A glycine lay within the helical binding surface of the target, a DUF1844 domain-containing protein from unclassified Candidatus Bathyarchaeota. Having no side chain, it left room between a histidine and an asparagine on neighbouring turns.

The target sequence was: MSKPDPPGNSPQSFDLTALDLDHLLGLFINILTAKAWQYMGLRLIPGKEEAEKDLVKAAAAIDSLSVMVDKLAPRLPEEDLAGLRAILTDLQINYARQS

The starting nanobody (VHH) was: QVQLQESGGGLVQPGGSLRLSCAASGFIFTLSNLYWVRQAPEKGLEWVSTITGDDGSTYYKDSVKGRFTVSRDNAKNTLYLQMNSLKPEDAAQYYCAKGKRLGQDPFSISDSFIYRGQGTQVTVSS

Modelled complex:
Amino acid sequence: MSKPDPPGNSPQSFDLTALDLDHLLGLFINILTAKAWQYMGLRLIPGKEEAEKDLVKAAAAIDSLSVMVDKLAPRLPEEDLAGLRAILTDLQINYARQS
Amino acid sequence: QVQLQESGGGLVQPGGSLRLSCAASGFIFTLSNLYWVRQAPEKGLEWVSTITGDDGSTYYKDSVKGRFTVSRDNAKNTLYLQMNSLKPEDAAQYYCAKGKRLGQDPFSISDSFIYRGQGTQVTVSS
Repeated sequence: MSKPDPPGNSPQSFDLTALDLDHLLGLFINILTAKAWQYMGLRLIPGKEEAEKDLVKAAAAIDSLSVMVDKLAPRLPEEDLAGLRAILTDLQINYARQS
Repeated sequence: QVQLQESGGGLVQPGGSLRLSCAASGFIFTLSNLYWVRQAPEKGLEWVSTITGDDGSTYYKDSVKGRFTVSRDNAKNTLYLQMNSLKPEDAAQYYCAKGKRLGQDPFSISDSFIYRGQGTQVTVSS
């Protein structure tokens, strides 16, 4: 069983379920944002020379992000919420351009 | 409310080491770009290091590369700066800071000063 090193952390074991839910959702938002760009063909996966478009998965990622942002909204500083909504808007606009 | 509290400063000899800590609350730690900045007497604020919120990439001012290491513990909401091989020119009040908003350019440093702590003093003397 391998234990990957988290970015900027020691090589010790890391248990994501130790995170508070809001911080865990933050990690998911980061990952899904990257996946949405990749599935739209607008960002390459590190180490790969070819993006593979999958607009069904791009839409699913964007829809999931929208729900997560809505659930976090009451607990975010106002400027952070504005930043997340701007990111979501950019994804939605670019998705429309691809479809 | 966004709160940042630095600790771990002190007096050290040239060539010594210190580890600074920054306790964070009031925002989504795992999404945020986080920074170390410093201010020496009669000088402006100087960027030292960045750890990005998106993938945890780290960046350093040239004069500290290889000597300083920024890291974060997401379970403890704590940002760290390991400072090795300290020089007299590293003496300063050190602050941790949060980016003004999520999605912000991680190198837009002047905006990051809006959210910072009280600082912790690092003194280097022989």

Each mutant was compared with the working design, the best up to that point. All structures, and all judgements of whether binding rose, fell or held, were computed rather than measured. Edits refer to the binder, and numbering runs sequentially along each chain.

## Mutant 1: positions 29 and 100

F to L at position 29, with K to S at position 100, was predicted to be neutral and was not kept. In CDR1, either residue only grazed target H23. In CDR3, lysine had brushed target E79 and D80, and serine still brushed E79, suggesting that little was at stake.

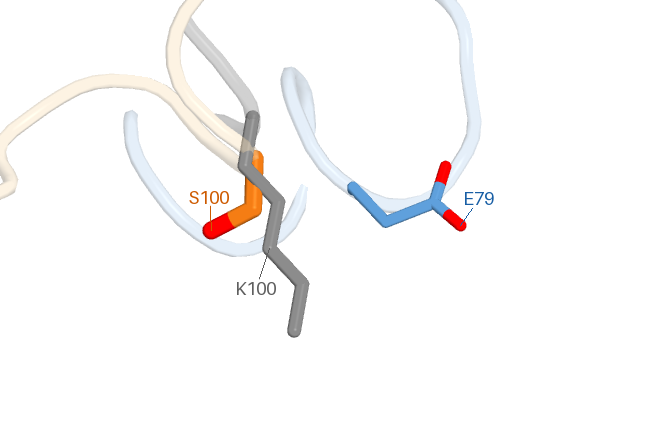
K to S at position 100 beside target E79, with the old side chain gray, the new one orange and target residues blue. Each close-up shows one of several predicted models, with close polar atoms joined by dashes; the discussion ignores those that don't recur across predictions.

## Mutant 2: positions 30 and 54

T to I at position 30, with D to N at position 54, left predicted affinity about level, and the working design stood. Threonine had hydrogen-bonded to the backbone of target H23 and, through its own backbone, to target N30. Isoleucine lost these bonds but lay against target H23, G26 and L27 in a shifted pose, where a new backbone hydrogen bond from binder N74 to H23 may have compensated.

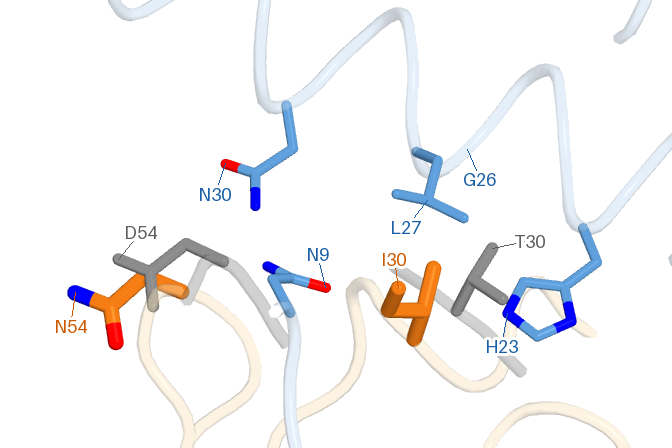
T to I at position 30 and D to N at position 54, near target H23, G26, L27 and N30.

## Mutant 3: position 53

G to A at position 53 improved the modelled interface and was carried forward. This CDR2 residue exchanged a backbone hydrogen bond to target N30 for a faint contact, which does not explain the gain. Alanine, being less flexible, may have steadied the loop.

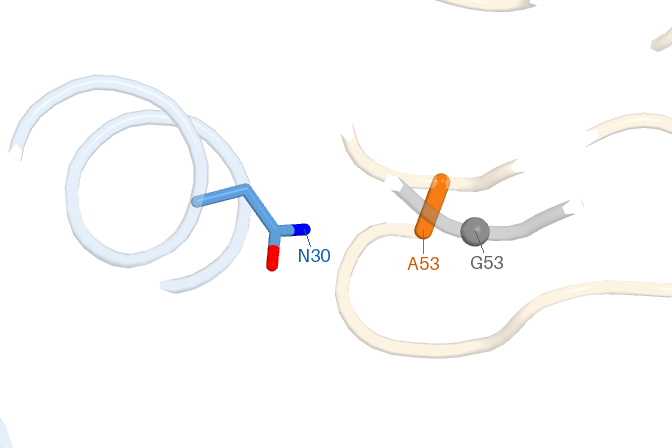
G to A at position 53, beside target N30.

## Mutant 4: position 58

T to R at position 58 was predicted to be neutral and was set aside. A main-chain hydrogen bond with target D5 gave way to glancing contacts along target D5 to G8.

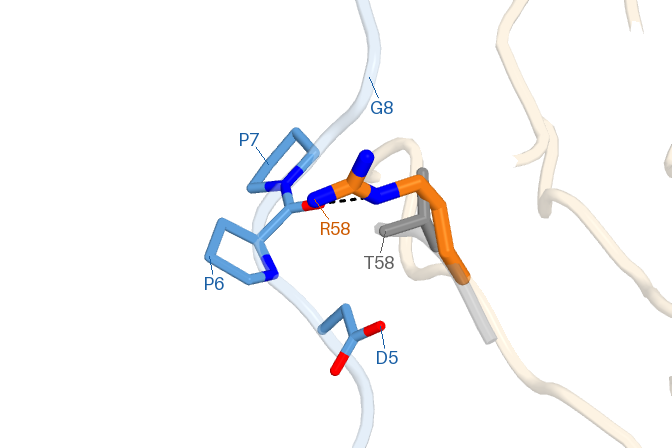
T to R at position 58, near target D5, P6, P7 and G8.

## Mutant 5: position 31

L to Q at position 31 made the nanobody far less likely to bind, by the model. Leucine had rested on target G26, I29 and L84, whereas the mutant could not be placed reliably. A polar amide probably suited this nonpolar patch poorly.

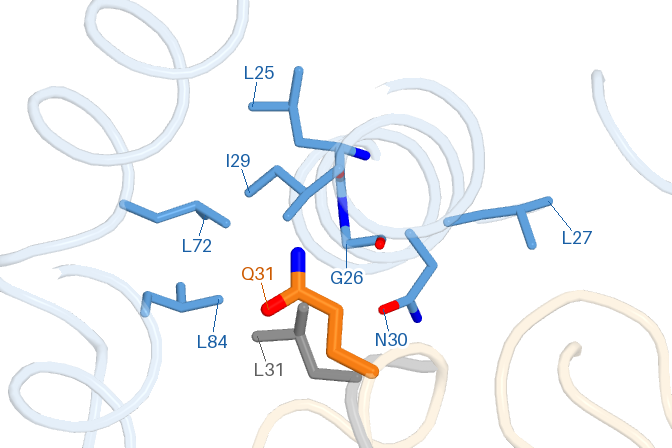
L to Q at position 31, overlaid on the earlier pose near target G26, I29 and L84.

## Mutant 6: position 28

I to R at position 28 sharply lowered predicted affinity. Isoleucine had fitted against target D22 and L76, and no dependable complex emerged with arginine. Despite the nearby acid, this spot seemed to prefer compact hydrocarbon to a long, charged chain.

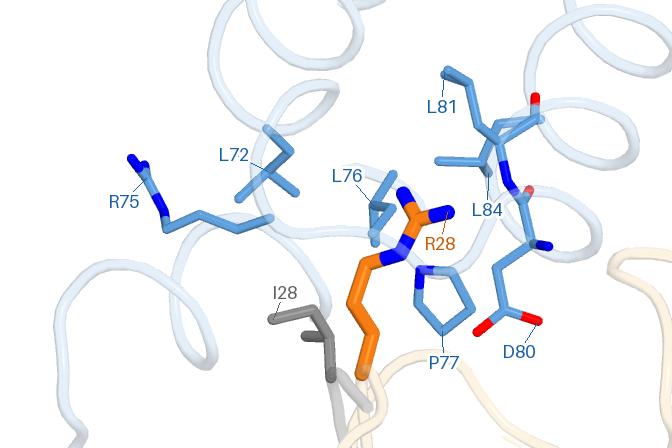
I to R at position 28, overlaid on the earlier pose near target L72, R75, L76 and D80.

## Mutant 7: position 30

T to V at position 30 was predicted to be strongly deleterious, leaving the binding mode uncertain. Valine resembles threonine in shape but lacks the hydroxyl that bonded to the backbone of target H23. That loss may have mattered, but cannot be the whole explanation, since isoleucine had been tolerated alongside binder G53 and N54.

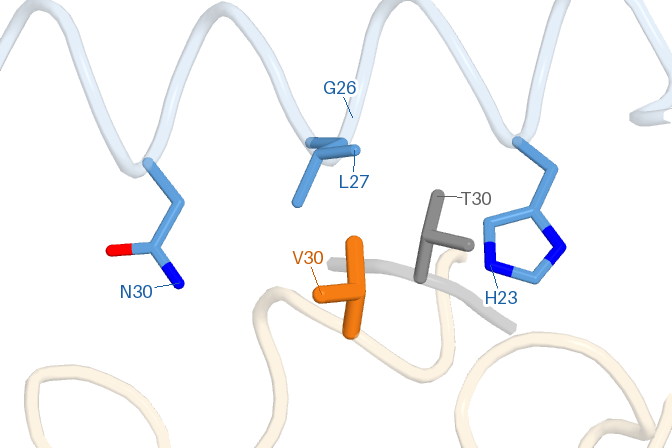
T to V at position 30, among target H23, G26, L27 and N30.

## Mutant 8: position 31

With L to I at position 31, the modelled interface deteriorated severely. No credible arrangement replaced leucine's fit against target G26, I29 and L84. Isoleucine is similarly hydrophobic but branches nearer the backbone, so shape apparently mattered too.

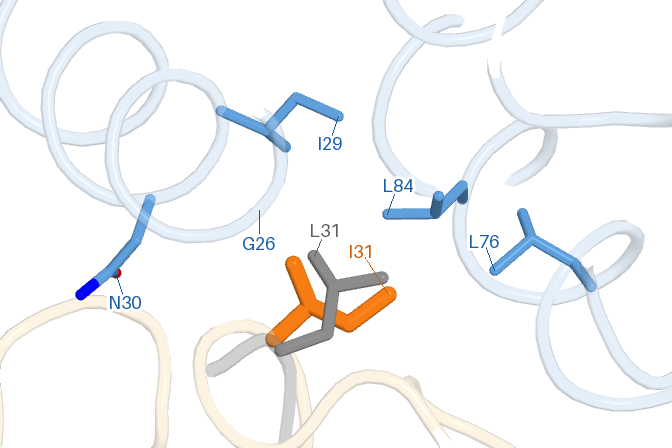
L to I at position 31, among target G26, I29, L76 and L84.

## Mutant 9: position 98

K to Y at position 98 gave much lower predicted affinity and no trustworthy pose. The CDR3 lysine had formed a salt bridge with target D80, which an uncharged ring presumably could not replace.

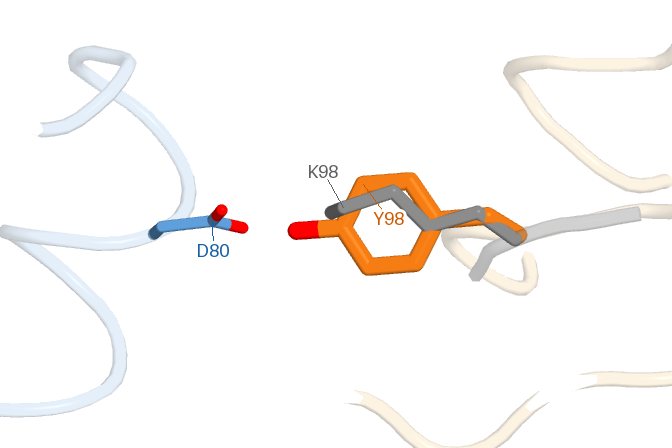
K to Y at position 98, overlaid on the earlier pose beside target D80.

## Mutant 10: positions 29 and 100

F to L at position 29, with K to Y at position 100, was predicted to be deleterious. Tyrosine settled against target E79, but the pose moved and binder T30 lost its packing with target H23 and L27. Since the same leucine had been tolerated in mutant 1, tyrosine was the likelier cause, although position 53 also differed.

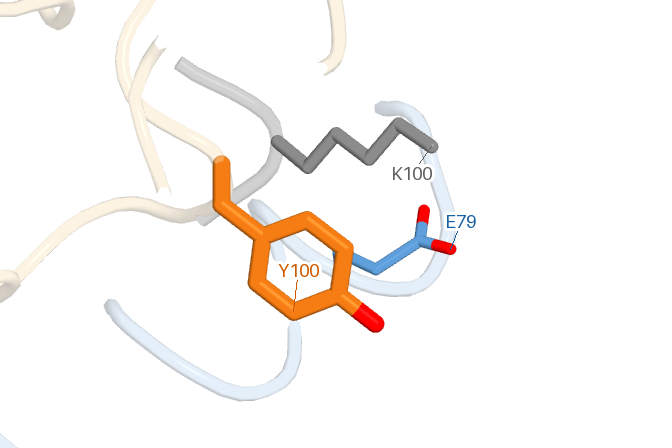
K to Y at position 100, beside target E79.

## Mutant 11: position 54

D to I at position 54 raised predicted affinity and joined A53 in the working design. Aspartate had by then been lying against target N30 and forming a salt bridge with target R43. Isoleucine kept the N30 contact and reached target I31, suggesting that nonpolar packing was worth more here than the charge pair.

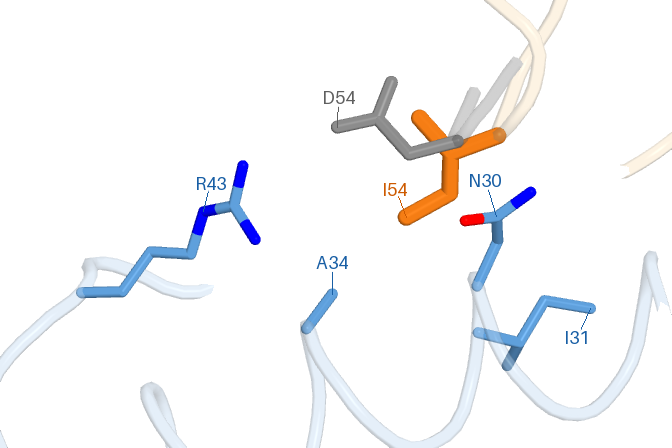
D to I at position 54, near target N30, I31, A34 and R43.

## Mutant 12: positions 30 and 54

T to G at position 30, with I to D at position 54, made binding much less likely in the model, which found no reliable placement. Glycine removed the side chain that had engaged target H23 and L27, while aspartate undid the preceding gain. Their shares of the damage could not be separated.

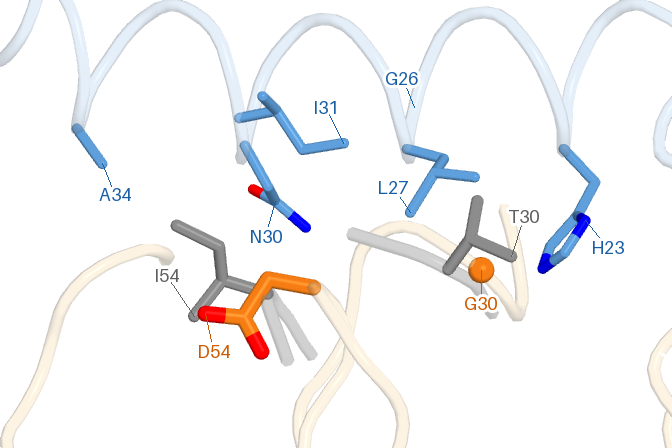
T to G at position 30 and I to D at position 54, near target H23, L27, N30 and I31.

## Mutant 13: positions 27 and 101

F to Y at position 27, with R to V at position 101, was predicted to be beneficial, and both were adopted. Either ring rested on target P77. Arginine had contacted target A82 and G83, whereas valine met D80, G83 and L84, and the altered pose brought binder L102 onto target I29 and N30. This added packing may have helped, but neither edit was tested alone.

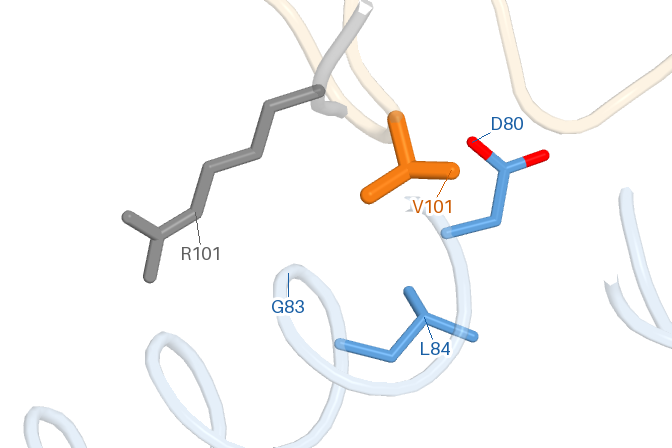
R to V at position 101 near target D80, G83 and L84, with the old binder overlaid on the new pose.

## Mutant 14: positions 34, 101 and 102

L to M at position 34, V to R at position 101 and L to Y at position 102 together improved the modelled interface, and all were retained. Position 34 made no lasting target contact before or after. As the pose shifted, the restored arginine lay along target E79, A82 and G83.

At position 102, leucine had touched target I29, N30, T33, L84 and I87. Tyrosine covered target D80, G83, L84 and I87, hydrogen-bonding to N30 through its side chain and to D80 through its backbone. A ring with a polar tip plausibly suited this mixed surface, though the gain belonged to the combination.

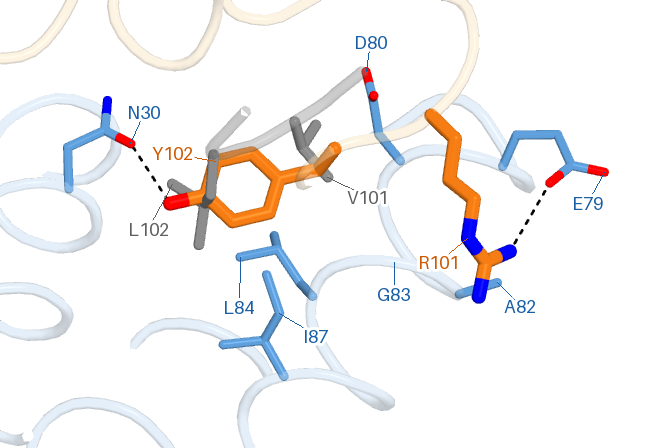
L to Y at position 102 and V to R at position 101 near target N30, E79, D80 and I87, with the old binder overlaid on the new pose.

## Mutant 15: position 29

F to H at position 29 greatly lowered predicted affinity. Both rings merely skimmed target H23, but the pose changed, and binder L31, I54 and N77 lost interactions with target N30, I31 and H23, respectively. A hydrophobic residue here may have supported the shape of CDR1, consistent with the earlier tolerance of leucine.

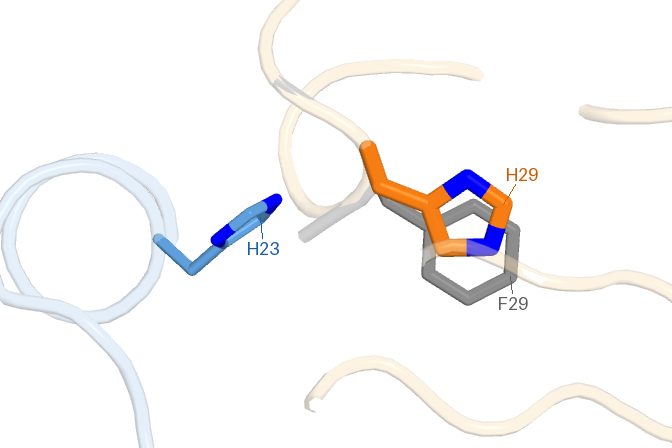
F to H at position 29, beside target H23.

## Mutant 16: positions 26, 27 and 31

G to M at position 26, Y to F at position 27 and L to F at position 31 were jointly predicted to be highly deleterious. Contacts with target P77 changed little. Binder F31 kept leucine's packing partners and added target L76, but lost the backbone hydrogen bond to target N30. Binder I54 and R101 also lost packing. The larger ring may have displaced the binder, though its effect was not isolated.

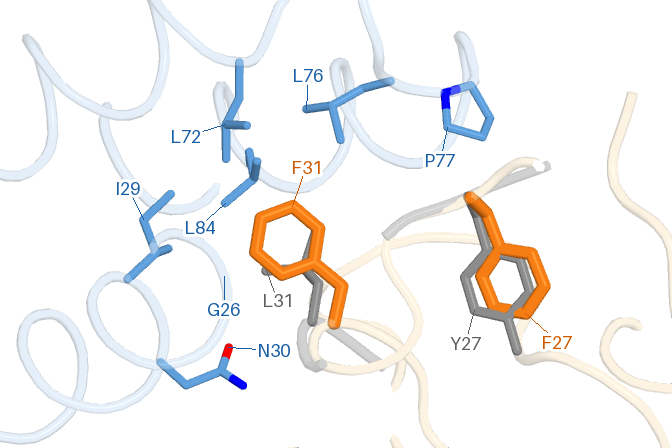
L to F at position 31 and Y to F at position 27, near target G26, I29, L76, P77 and L84.

## Mutant 17: position 31

L to Q at position 31, repeated in the newer working design, again left predicted affinity far lower and the pose unresolved. The intervening gains apparently could not substitute for leucine on target G26, I29 and L84.

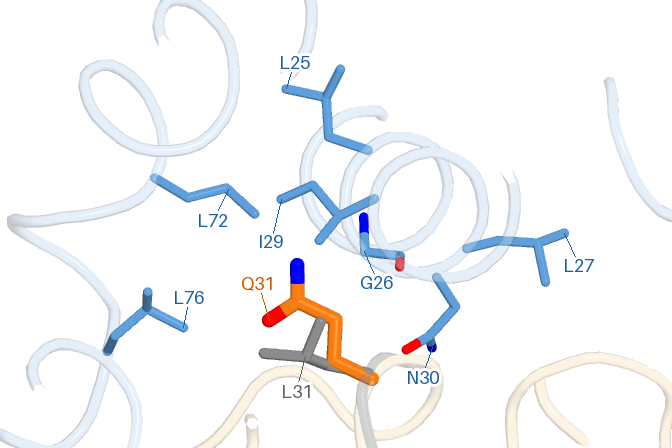
L to Q at position 31, overlaid on the earlier pose near target G26, I29 and N30.

## Mutant 18: positions 28, 54 and 98

With I to Y at position 28, I to N at position 54 and K to R at position 98, the modelled interface deteriorated drastically, leaving no convincing complex. The isoleucines had covered target D22, L76, N30 and I31, and lysine had paired with target D80. Arginine preserved the charge, but no single edit could be blamed or cleared.

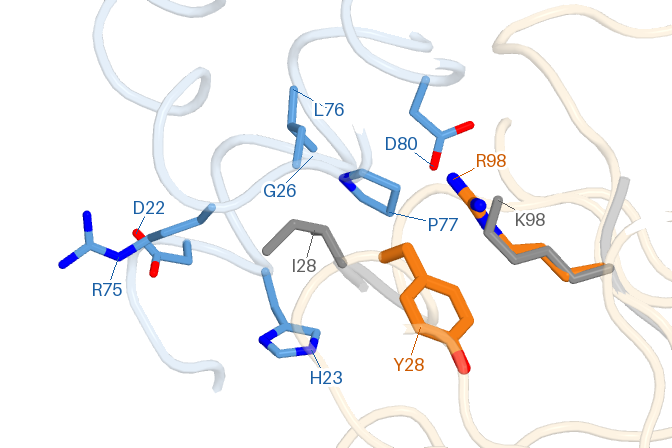
I to Y at position 28 and K to R at position 98, overlaid on the earlier pose near target D22, L76 and D80.

## Mutant 19: position 27

Y to L at position 27 was predicted to be deleterious. Tyrosine had lain against target P77, whereas leucine only grazed it and target H23, and binder L31, I54 and R101 lost contacts as the pose moved. Aromatic faces pack well on proline, which may explain why phenylalanine had also held this contact.

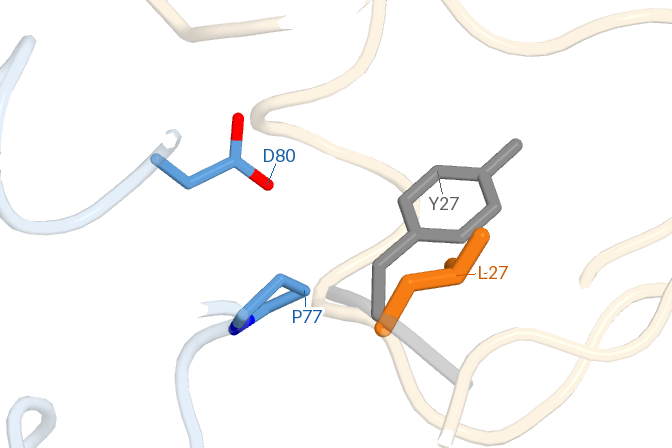
Y to L at position 27, near target P77 and D80.

## The resulting design and the target's preferences

Mutant 14 was the best overall, with predicted affinity far above that of the start. It carried Y27, M34, A53, I54 and Y102.

Its sequence was: QVQLQESGGGLVQPGGSLRLSCAASGYIFTLSNMYWVRQAPEKGLEWVSTITAIDGSTYYKDSVKGRFTVSRDNAKNTLYLQMNSLKPEDAAQYYCAKGKRYGQDPFSISDSFIYRGQGTQVTVSS

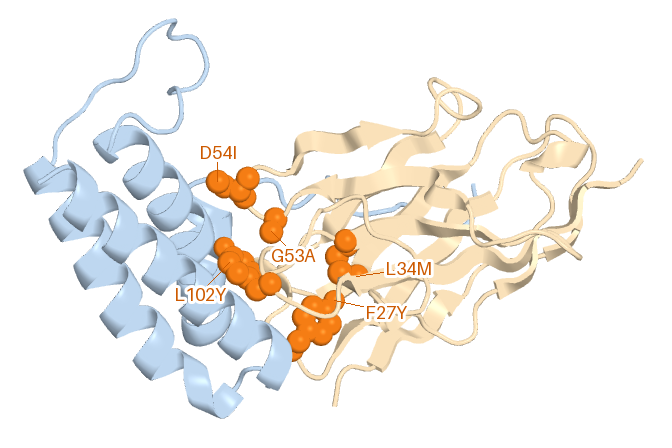
The final complex, with the target pale blue, the binder pale orange and side chains that differ from the start as orange spheres.

The predictions favored a binder anchored by closely fitting CDR1 residues: leucine at position 31 over target G26, I29 and L84, isoleucine at 28 against target D22 and L76, threonine at 30 bonding to target H23, and an aromatic ring at 27 on target P77. Around these, they favored alanine at 53, isoleucine at 54 against target N30 and I31, and lysine at 98 opposite target D80. Tyrosine at 102, spanning target N30 and the helix bearing L84, was favored as part of a combination.

The edits to avoid, by the model, were those that brought polarity or different branching to binder position 31, a long charged chain to 28, histidine to 29 or valine to 30, and those that removed the ring at 27 or the charge at 98.